Designing a minibinder against ribosomal protein uS8

The surface our binder covers on small ribosomal subunit protein uS8 is made mostly of loops and strands, where exposed hydrophobic side chains lie among arginines and other polar groups. The binder, 90 residues long, meets it with two helices. Every structure and binding effect here is a model's prediction, and none should be taken as a laboratory finding.

Target sequence: MVMTDPIADMLTRIRNANMVRHEKLEIPASKLKREIAEILKREGFIRDVEFVEDSKQGIIRVFLKYGQNNERVITGLKRISKPGLRVYAKSNEVPRVLNGLGIAIISTSQGVLTDKEARAKQAGGEVLAYVW

Starting binder: HLSKKEEKKQRKENKKYAKIDIRFNRRLIKMVDRLLKEGKFDAAEVKLDIDLIFLDLAALMQYGTPKQQKKVRKLEKKLKKLEAIWYAQQ

In silico complex, binder last:
Amino acid sequence: MVMTDPIADMLTRIRNANMVRHEKLEIPASKLKREIAEILKREGFIRDVEFVEDSKQGIIRVFLKYGQNNERVITGLKRISKPGLRVYAKSNEVPRVLNGLGIAIISTSQGVLTDKEARAKQAGGEVLAYVW
Amino acid sequence: HLSKKEEKKQRKENKKYAKIDIRFNRRLIKMVDRLLKEGKFDAAEVKLDIDLIFLDLAALMQYGTPKQQKKVRKLEKKLKKLEAIWYAQQ
């Protein structure tokens, strides 16, 4: 039995930690997970991310972000494309999420991009997740 | 296993967070209502928004108080009416 969906695992860990207002969490690293974490940082959904070397693939340390009164910045995360059922979109098919309050994360030939970045670069790809 | 004191603290925090999240989702539902009334919207994008709001409301049912859960069910009912309007416009 092999790992089924490491990205869904990452998103679930973030969702659970965010629900209870943890300050940080750690996730086994991978290139794709690092790229997703960097998007979350630059889009303002998380406060920061660190990459910590260990004897294996490394660790992503995610520092969660909360507003005044400890309100969640991330309201939800949804895994879209899955190993058993991949989902692709052309650049003009990538949706706006909640009229721009959220993002779509797209794996493209030009890198892992948000919906806005993918449209600007006219790049389509695999729709990994929505975050709002 | 949480102590009784820790469980009470967690319930107070959950009540506070659910209040904020209910307010947020009520505003999202108003946004969907406005988009449907204006008639100038990408239909697939509005349907996506409706689906994501339903996910938020389902999560709220897991940690809100019974009184808050009643408020969430009212929001679900409103959103179902908006979804019906969306389907009628197709």
């Amino acid at each position: 039995m092999v790992m089924t969906d490491p990205i869904a695992d990452m998103l679930t860990r973030i969702r659970n930690a965010n629900m209870v207002r943890h300050e940080k969490l750690e996730i086994p690293a991978s290139k794709l997970k690092r790229e997703i974490a960097e998007i979350l940082k630059r889009e303002g959904f998380i406060r920061d991310v660190e990459f910590v070397e260990d004897s294996k693939q490394g660790i992503i340390r995610v520092f969660l972000k909360y507003g005044q009164n400890n309100e969640r910045v991330i309201t939800g995360l949804k895994r879209i494309s899955k190993p058993g059922l991949r989902v692709y979109a052309k650049s003009n098919e990538v949706p706006r999420v909640l009229n721009g309050l959220g993002i779509a994360i797209i794996s493209t030939s030009q890198g892992v991009l948000t919906d806005k970045e993918a449209r600007a670069k006219q790049a389509g790809g695999e729709v990994l997740a929505y975050v709002w | 296993h949480l102590s009784k004191k820790e469980e009470k603290k967690q319930r107070k925090e959950n009540k506070k967070y659910a209040k904020i999240d209910i307010r947020f989702n009520r505003r999202l539902i108003k946004m969907v209502d406005r988009l449907l009334k204006e008639g100038k919207f990408d239909a697939a994008e509005v349907k996506l928004d409706i689906d994501l709001i339903f996910l938020d409301l389902a999560a709220l049912m897991q940690y809100g108080t019974p009184k808050q859960q009643k408020k969430v069910r009212k929001l679900e009912k409103k959103l179902k009416k908006l979804e019906a309007i969306w389907y009628a416009q197709q």

Each round is compared with the reference, the best design so far, beginning with the starting binder. Substitutions are always in the binder.

Round 1. What would you expect F24R, L48N and Y63F to do to binding strength, if anything? Result: probably nothing, and the reference stays. On helix 1, F24 rests against target T75; arginine keeps that contact and adds hydrogen bonds to T75 and the backbone of target R72. On helix 2, N48 keeps target Y130 but lets go of P95, and F63 lacks the hydroxyl that bonded to R72. Binder L52 gains Y130, while binder E45 loses its salt bridge to target R96. Gains and losses may cancel.

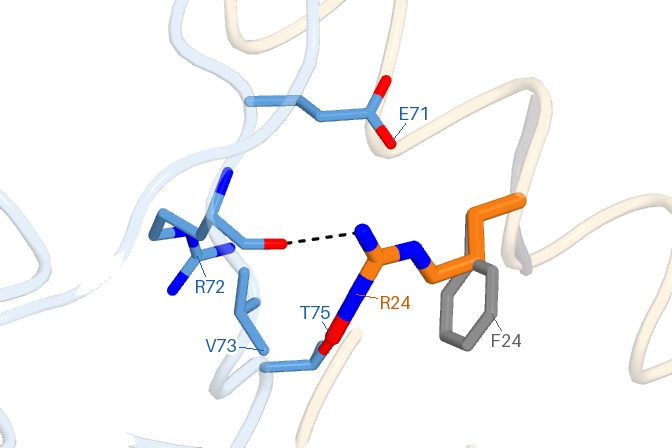
F24R near target E71, R72, V73 and T75, with the old side chain gray, the new one orange and target residues blue. Each close-up shows one of several predicted models, with close polar atoms joined by dashes; a bond that most other predictions lack is treated as absent in the text.

Round 2. Is the combination of I20T, E45L and I53K predicted to be deleterious to binding? Result: yes, severely, and it is discarded. The model cannot place this variant reliably. In the reference, I20 leans on target E71 and I53 grazes target L98. E45, on helix 2, lies against target P95 and R96, holding R96 by both a salt bridge and a backbone hydrogen bond. Leucine's side chain can make neither bond, a plausible cause, though E45L is not tested alone.

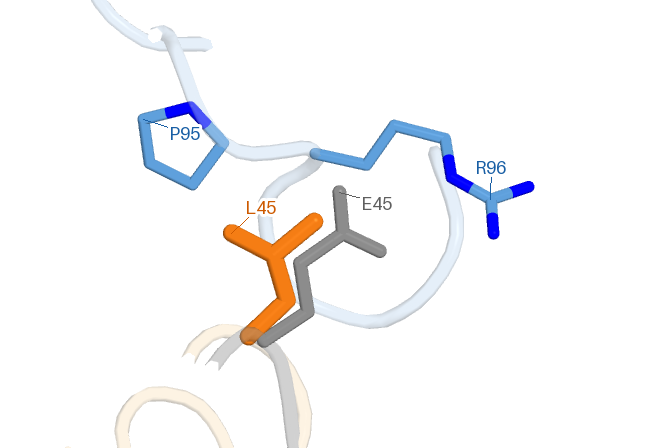
E45L in a superimposed view with target P95 and R96.

Round 3. How do K16S, L28I and L48F affect this binder compared with the reference? Result: it probably underperforms by a wide margin and is set aside. No dependable complex emerges. Serine shortens the side chain that reached target N69, isoleucine moves the branch point of the one touching target L98, and phenylalanine brings a rigid ring to target P95 and Y130. Any of these could spoil the fit.

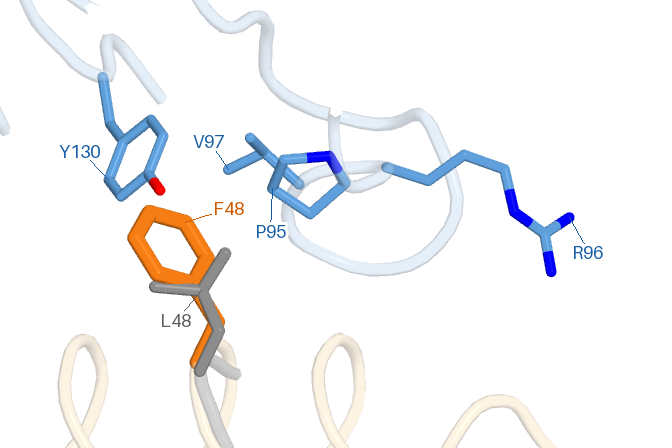
L48F in a superimposed view with target P95, R96, V97 and Y130.

Round 4. Assume M31V is introduced. Is binding predicted to drop? Result: yes, it is predicted to drop, so M31 stays. This helix 1 methionine lies across target L98 and N99. With valine, the binder settles in a different pose, where V31 meets target L85. A lone substitution allows a firmer inference: the short, branched side chain probably lacks the reach that supports the original arrangement.

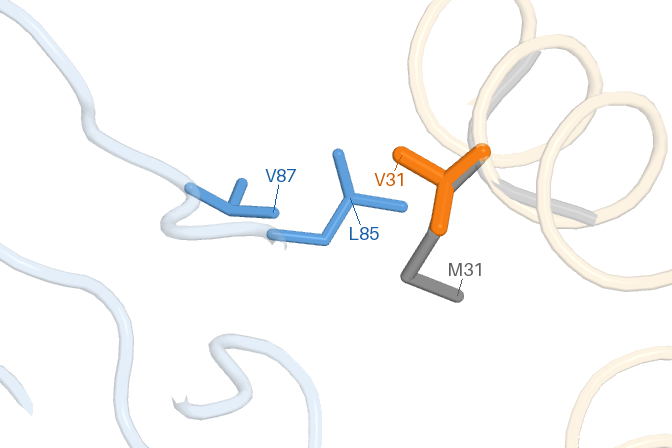
M31V with target L85 and V87, the two binders superimposed.

Round 5. What would you expect from E45W, D49T and L52P? Result: probably much weaker binding, so none is kept. The binder's position becomes uncertain. Tryptophan removes the charge facing target R96, threonine replaces the aspartate that hydrogen-bonds to the backbone of target L98, and proline replaces the leucine against target W132. Proline also tends to break helices, so helix 2 itself may suffer.

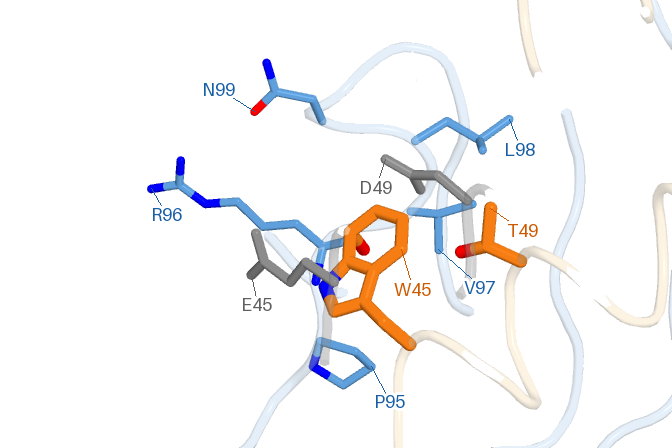
E45W and D49T beside the target stretch from P95 to N99.

Round 6. Are K16R, D21S, L28R and E45K together expected to harm binding? Result: yes, greatly, and the reference stands. There is no trustworthy pose to inspect. K16R keeps the charge near target N69, but D21S removes the acid paired with target R72, L28R brings a charge to hydrophobic target L98, and E45K sets a positive group opposite target R96. Making the binder more positive plausibly suits this arginine-bearing surface poorly.

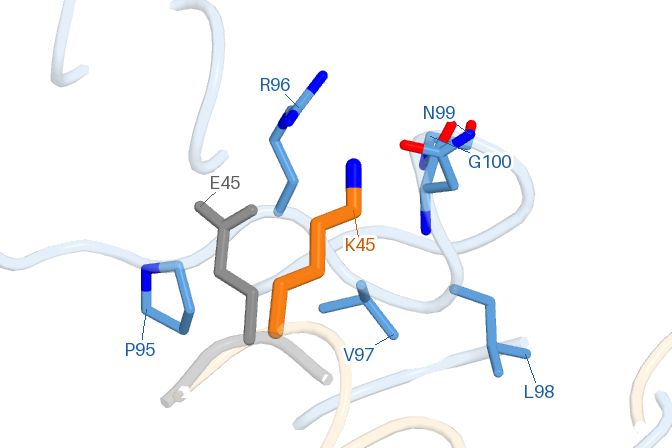
E45K in a superimposed view with target P95 through G100.

Round 7. How does a binder carrying D21F compare with the reference? Result: it probably underperforms badly, and D21 is retained. The aspartate, on helix 1, forms a salt bridge with target R72, and with phenylalanine there the model finds no convincing placement. This substitution is sufficient for the loss, but we cannot tell whether the missing charge or the bulky ring in a polar neighborhood matters more.

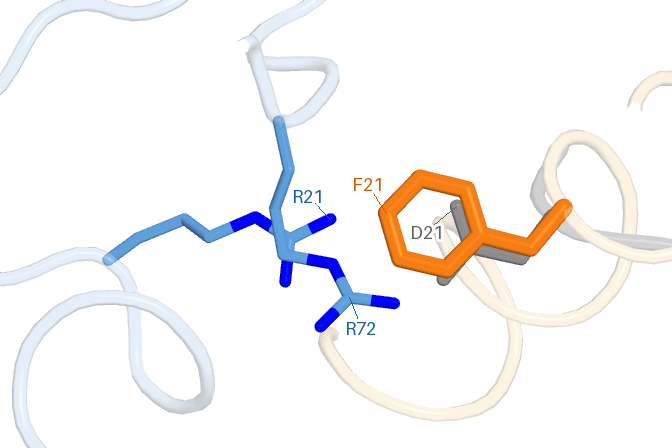
D21F in a superimposed view with target R21 and R72.

Round 8. Suppose we make M31A, L48Y and L52H. Is binding predicted to fall? Result: yes, steeply, and we keep the reference. The complex is no longer modelled with confidence. Alanine cuts back the side chain covering target L98 and N99, echoing round 4. Polar aromatic rings replace the leucines against target P95, Y130 and W132. The hydrophobic contact may be thinned in one place and crowded in another.

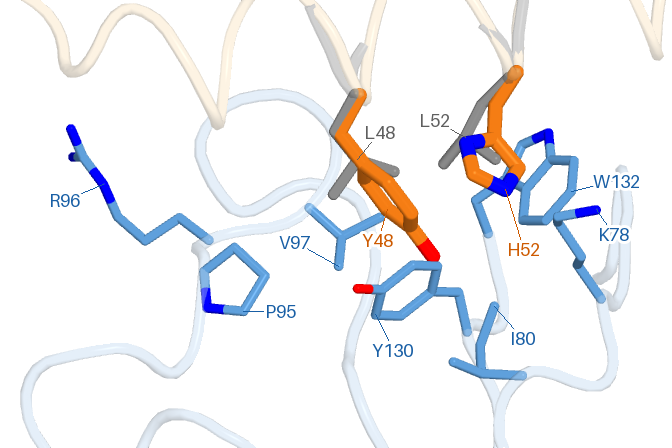
L48Y and L52H in a superimposed view with target residues including P95, Y130 and W132.

Round 9. What might K16F, I20L and L48Y do to the strength of binding? Result: probably weaken it sharply, so they are dropped. No reliable pose is found. The helix 1 substitutions alter side chains touching target N69 and E71, while tyrosine again faces target P95 and Y130. Rings at position 48 keep accompanying losses, whereas the smaller asparagine was tolerated. Space may be limited there, although other substitutions always come along.

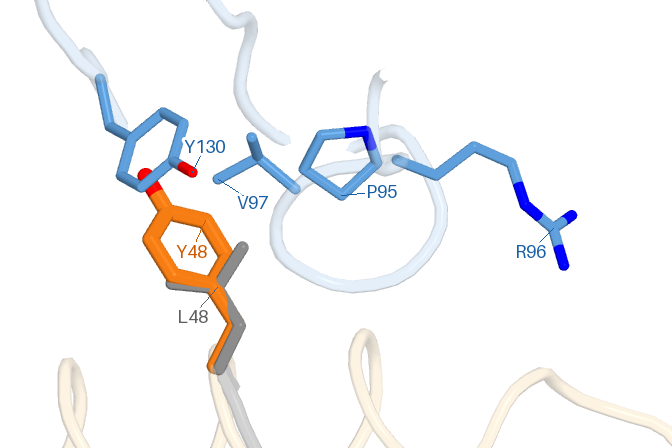
L48Y in a superimposed view with target P95, R96, V97 and Y130.

Round 10. Is Y17W deleterious to predicted binding? Result: yes, and it is not adopted. Y17, on helix 1, lies against target R21 and hydrogen-bonds to target N70. The tryptophan variant takes up another pose, with W17 against target R96 and R119. The larger ring, lacking tyrosine's hydroxyl, seems to fit the original polar site less well.

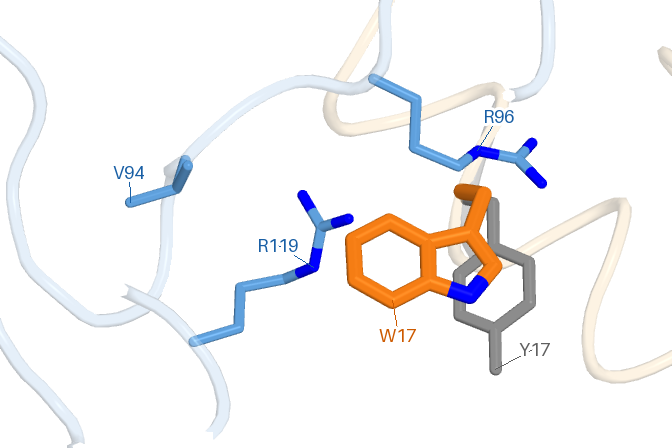
Y17W with target V94, R96 and R119, the two binders superimposed.

Round 11. How does the binder fare against the reference with E45T, L48F and L55A? Result: it probably falls far short and goes no further. Its placement is unresolved. Threonine cannot form glutamate's salt bridge to target R96, phenylalanine enlarges the side chain at target P95 and Y130, and alanine gives up most of the one touching target K78. The first two repeat earlier suspicions without separating them.

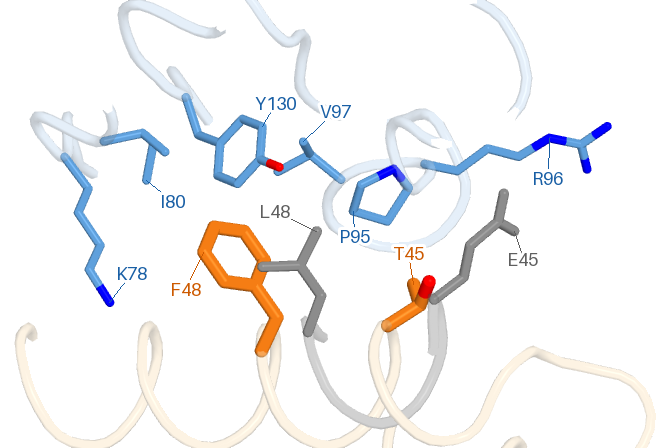
L48F and E45T with target residues including P95, R96 and Y130.

Round 12. Assume F41T is introduced. Should we expect binding to drop? Result: no, it is predicted to rise, and this variant becomes the reference. F41 sits in the loop between the binder's interface helices and has no lasting contact with the target; T41 only brushes target R96. So faint a contact does not explain the gain. Perhaps a small polar residue suits the approach to helix 2 better.

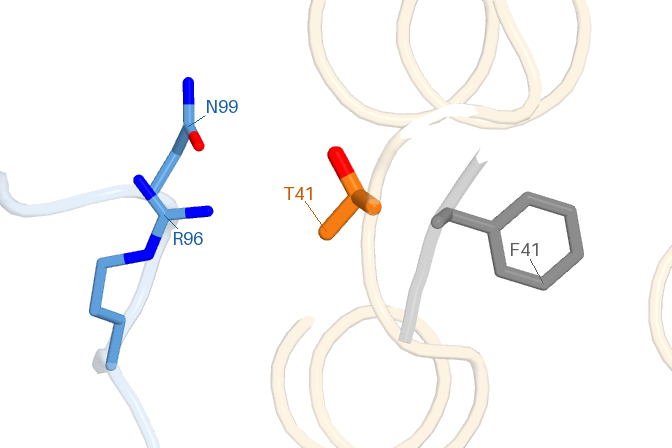
F41T near target R96 and N99.

Round 13. What would you expect E13L, N14E, L52I and D56M to do? Result: probably strengthen binding greatly, and all four are carried forward. Positions 13 and 14, on helix 1, make no steady target contact before or after. I52 touches target L98 and W132, as leucine does in the reference. M56 gives up aspartate's hydrogen bond to W132 but stays against the ring, and binder D49 gains a hydrogen bond to the backbone of target N99. Methionine may suit the ring better than a partly buried charge, but no substitution can be credited alone.

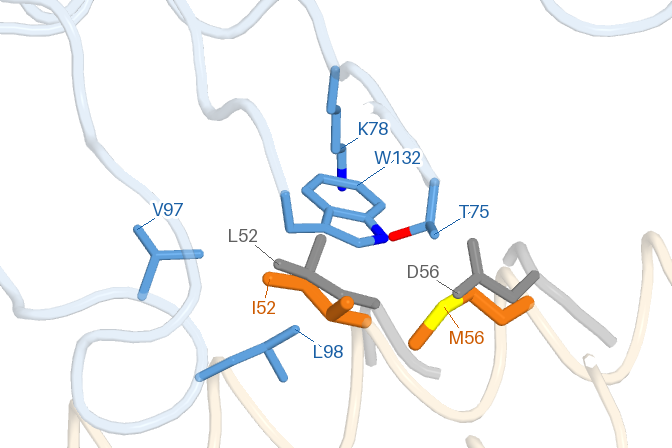
L52I and D56M with target T75, K78, V97, L98 and W132.

Round 14. Are L28M, R34H and L35K predicted to be harmful? Result: yes, very, and the round 13 design remains the reference. Position 28 shifts from target L98 to L101, K35 only skims target N99 where leucine sat against it, and position 34 has no steady contact either way. Elsewhere, binder Y17 gains target E71 but loses its bond to N70, F24 trades target T75 for L101, L55 reaches target W132, and D49 loses its bond to N99. Poorer packing along the L98 loop may unsettle the wider interface.

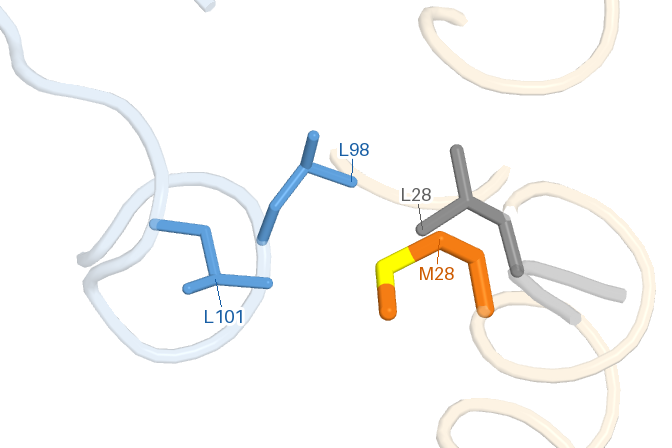
L28M beside target L98 and L101.

Round 15. How do L35F, E45D, D49N and M56I measure up against the reference? Result: the variant probably underperforms heavily and is rejected. The model offers no credible complex. Position 35 grows beside target N99, and position 56 becomes branched beside target W132. D45 keeps its charge but has less reach toward target R96, while N49 loses the charge facing the backbone of target L98 and N99. Even conservative substitutions may upset such geometry-dependent bonds.

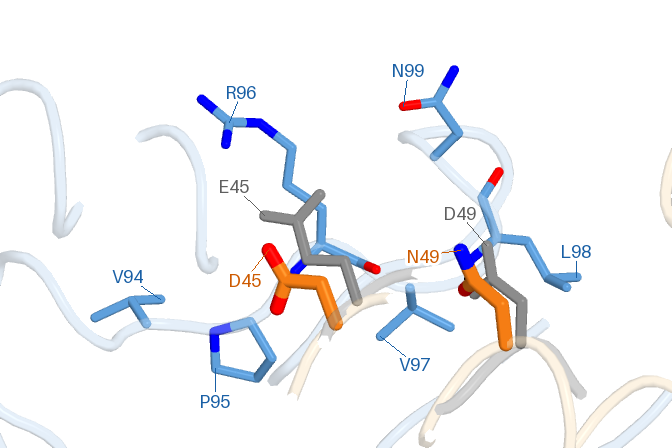
D49N and E45D along target V94 through N99.

Round 16. Suppose L48M, D49N and I52M are introduced. Is binding predicted to drop? Result: yes, drastically, and the reference is unchanged. Again the pose is uncertain. Flexible methionines replace the branched side chains against target P95, V97 and Y130, and against L98 and W132. D49N recurs from round 15, suggesting, without isolating it, that a carboxylate is the better partner for the target loop's backbone.

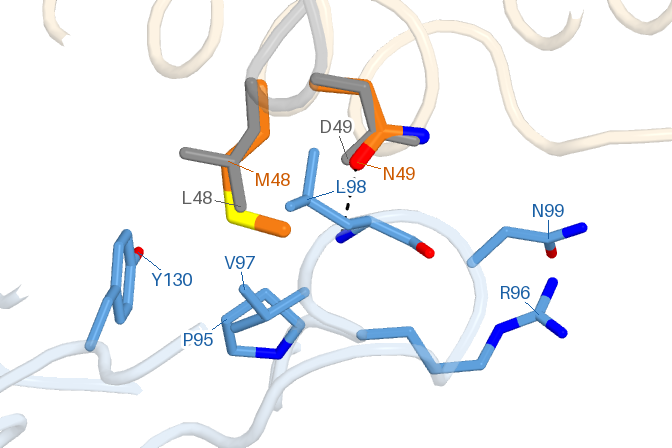
L48M and D49N with target P95 through N99 and Y130.

Round 17. What would you expect Y17Q, L35F and L55D to do to binding? Result: probably strengthen it, and this becomes the reference. Q17 gives up tyrosine's bond to target N70, hydrogen-bonds to target R21 and the backbone of R72, and lies against E71 and R72. F35 keeps the contact with target N99, so it is unlikely to explain round 15 alone, and D55 only grazes target K78. Binder E14 now forms salt bridges with R21 and R72, while binder D21 loses its own. F24 moves from target T75 to L101, and D49 loses its bond to N99. Slender glutamine may allow a better polar network, though its share of the gain is unknown.

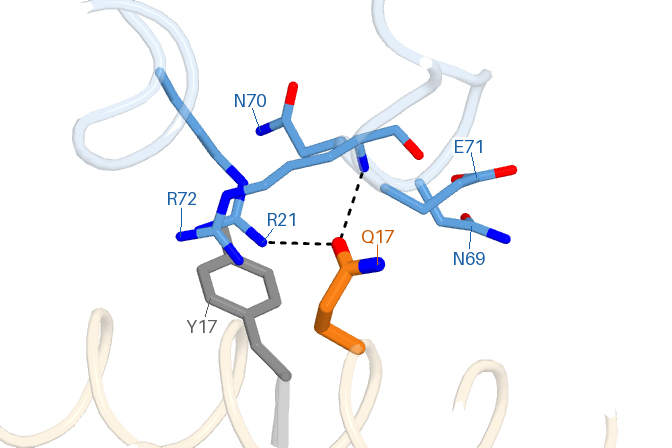
Y17Q with target R21, N69, N70, E71 and R72.

The round 17 design is the best overall, with a confidently modelled interface and predicted binding far better than at the start. It carries E13L, N14E, Y17Q, L35F, F41T, L52I, L55D and D56M.

Final binder: HLSKKEEKKQRKLEKKQAKIDIRFNRRLIKMVDRFLKEGKTDAAEVKLDIDIIFDMLAALMQYGTPKQQKKVRKLEKKLKKLEAIWYAQQ

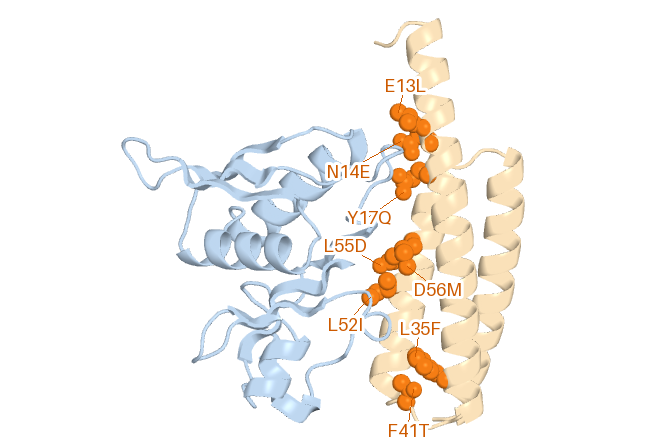
The whole final complex, with the target pale blue, the binder pale orange and side chains that differ from the start as orange spheres.

What, then, does this target want? Along its loop from P95 to L101, the predictions favor acids on helix 2: binder E45 for target R96 and binder D49 for the L98 backbone. Around them they favor hydrophobic side chains, with binder F24, L28, M31 and F35 covering target L101, L98 and N99, L48 against target P95 and Y130, and I52 and M56 against target W132. At target R21 and R72 they favor acidic and hydrogen-bonding partners, here binder E14 and Q17. In the binder's loop, they prefer threonine to phenylalanine at 41.

The clearest things to avoid, each tested alone, are tryptophan at 17, phenylalanine at 21 and valine at 31. On the weaker evidence of combined substitutions, the predictions also disfavor replacing E45 or D49, putting rings at 48, placing proline within helix 2, and adding positive charge at 28, 35 or 45.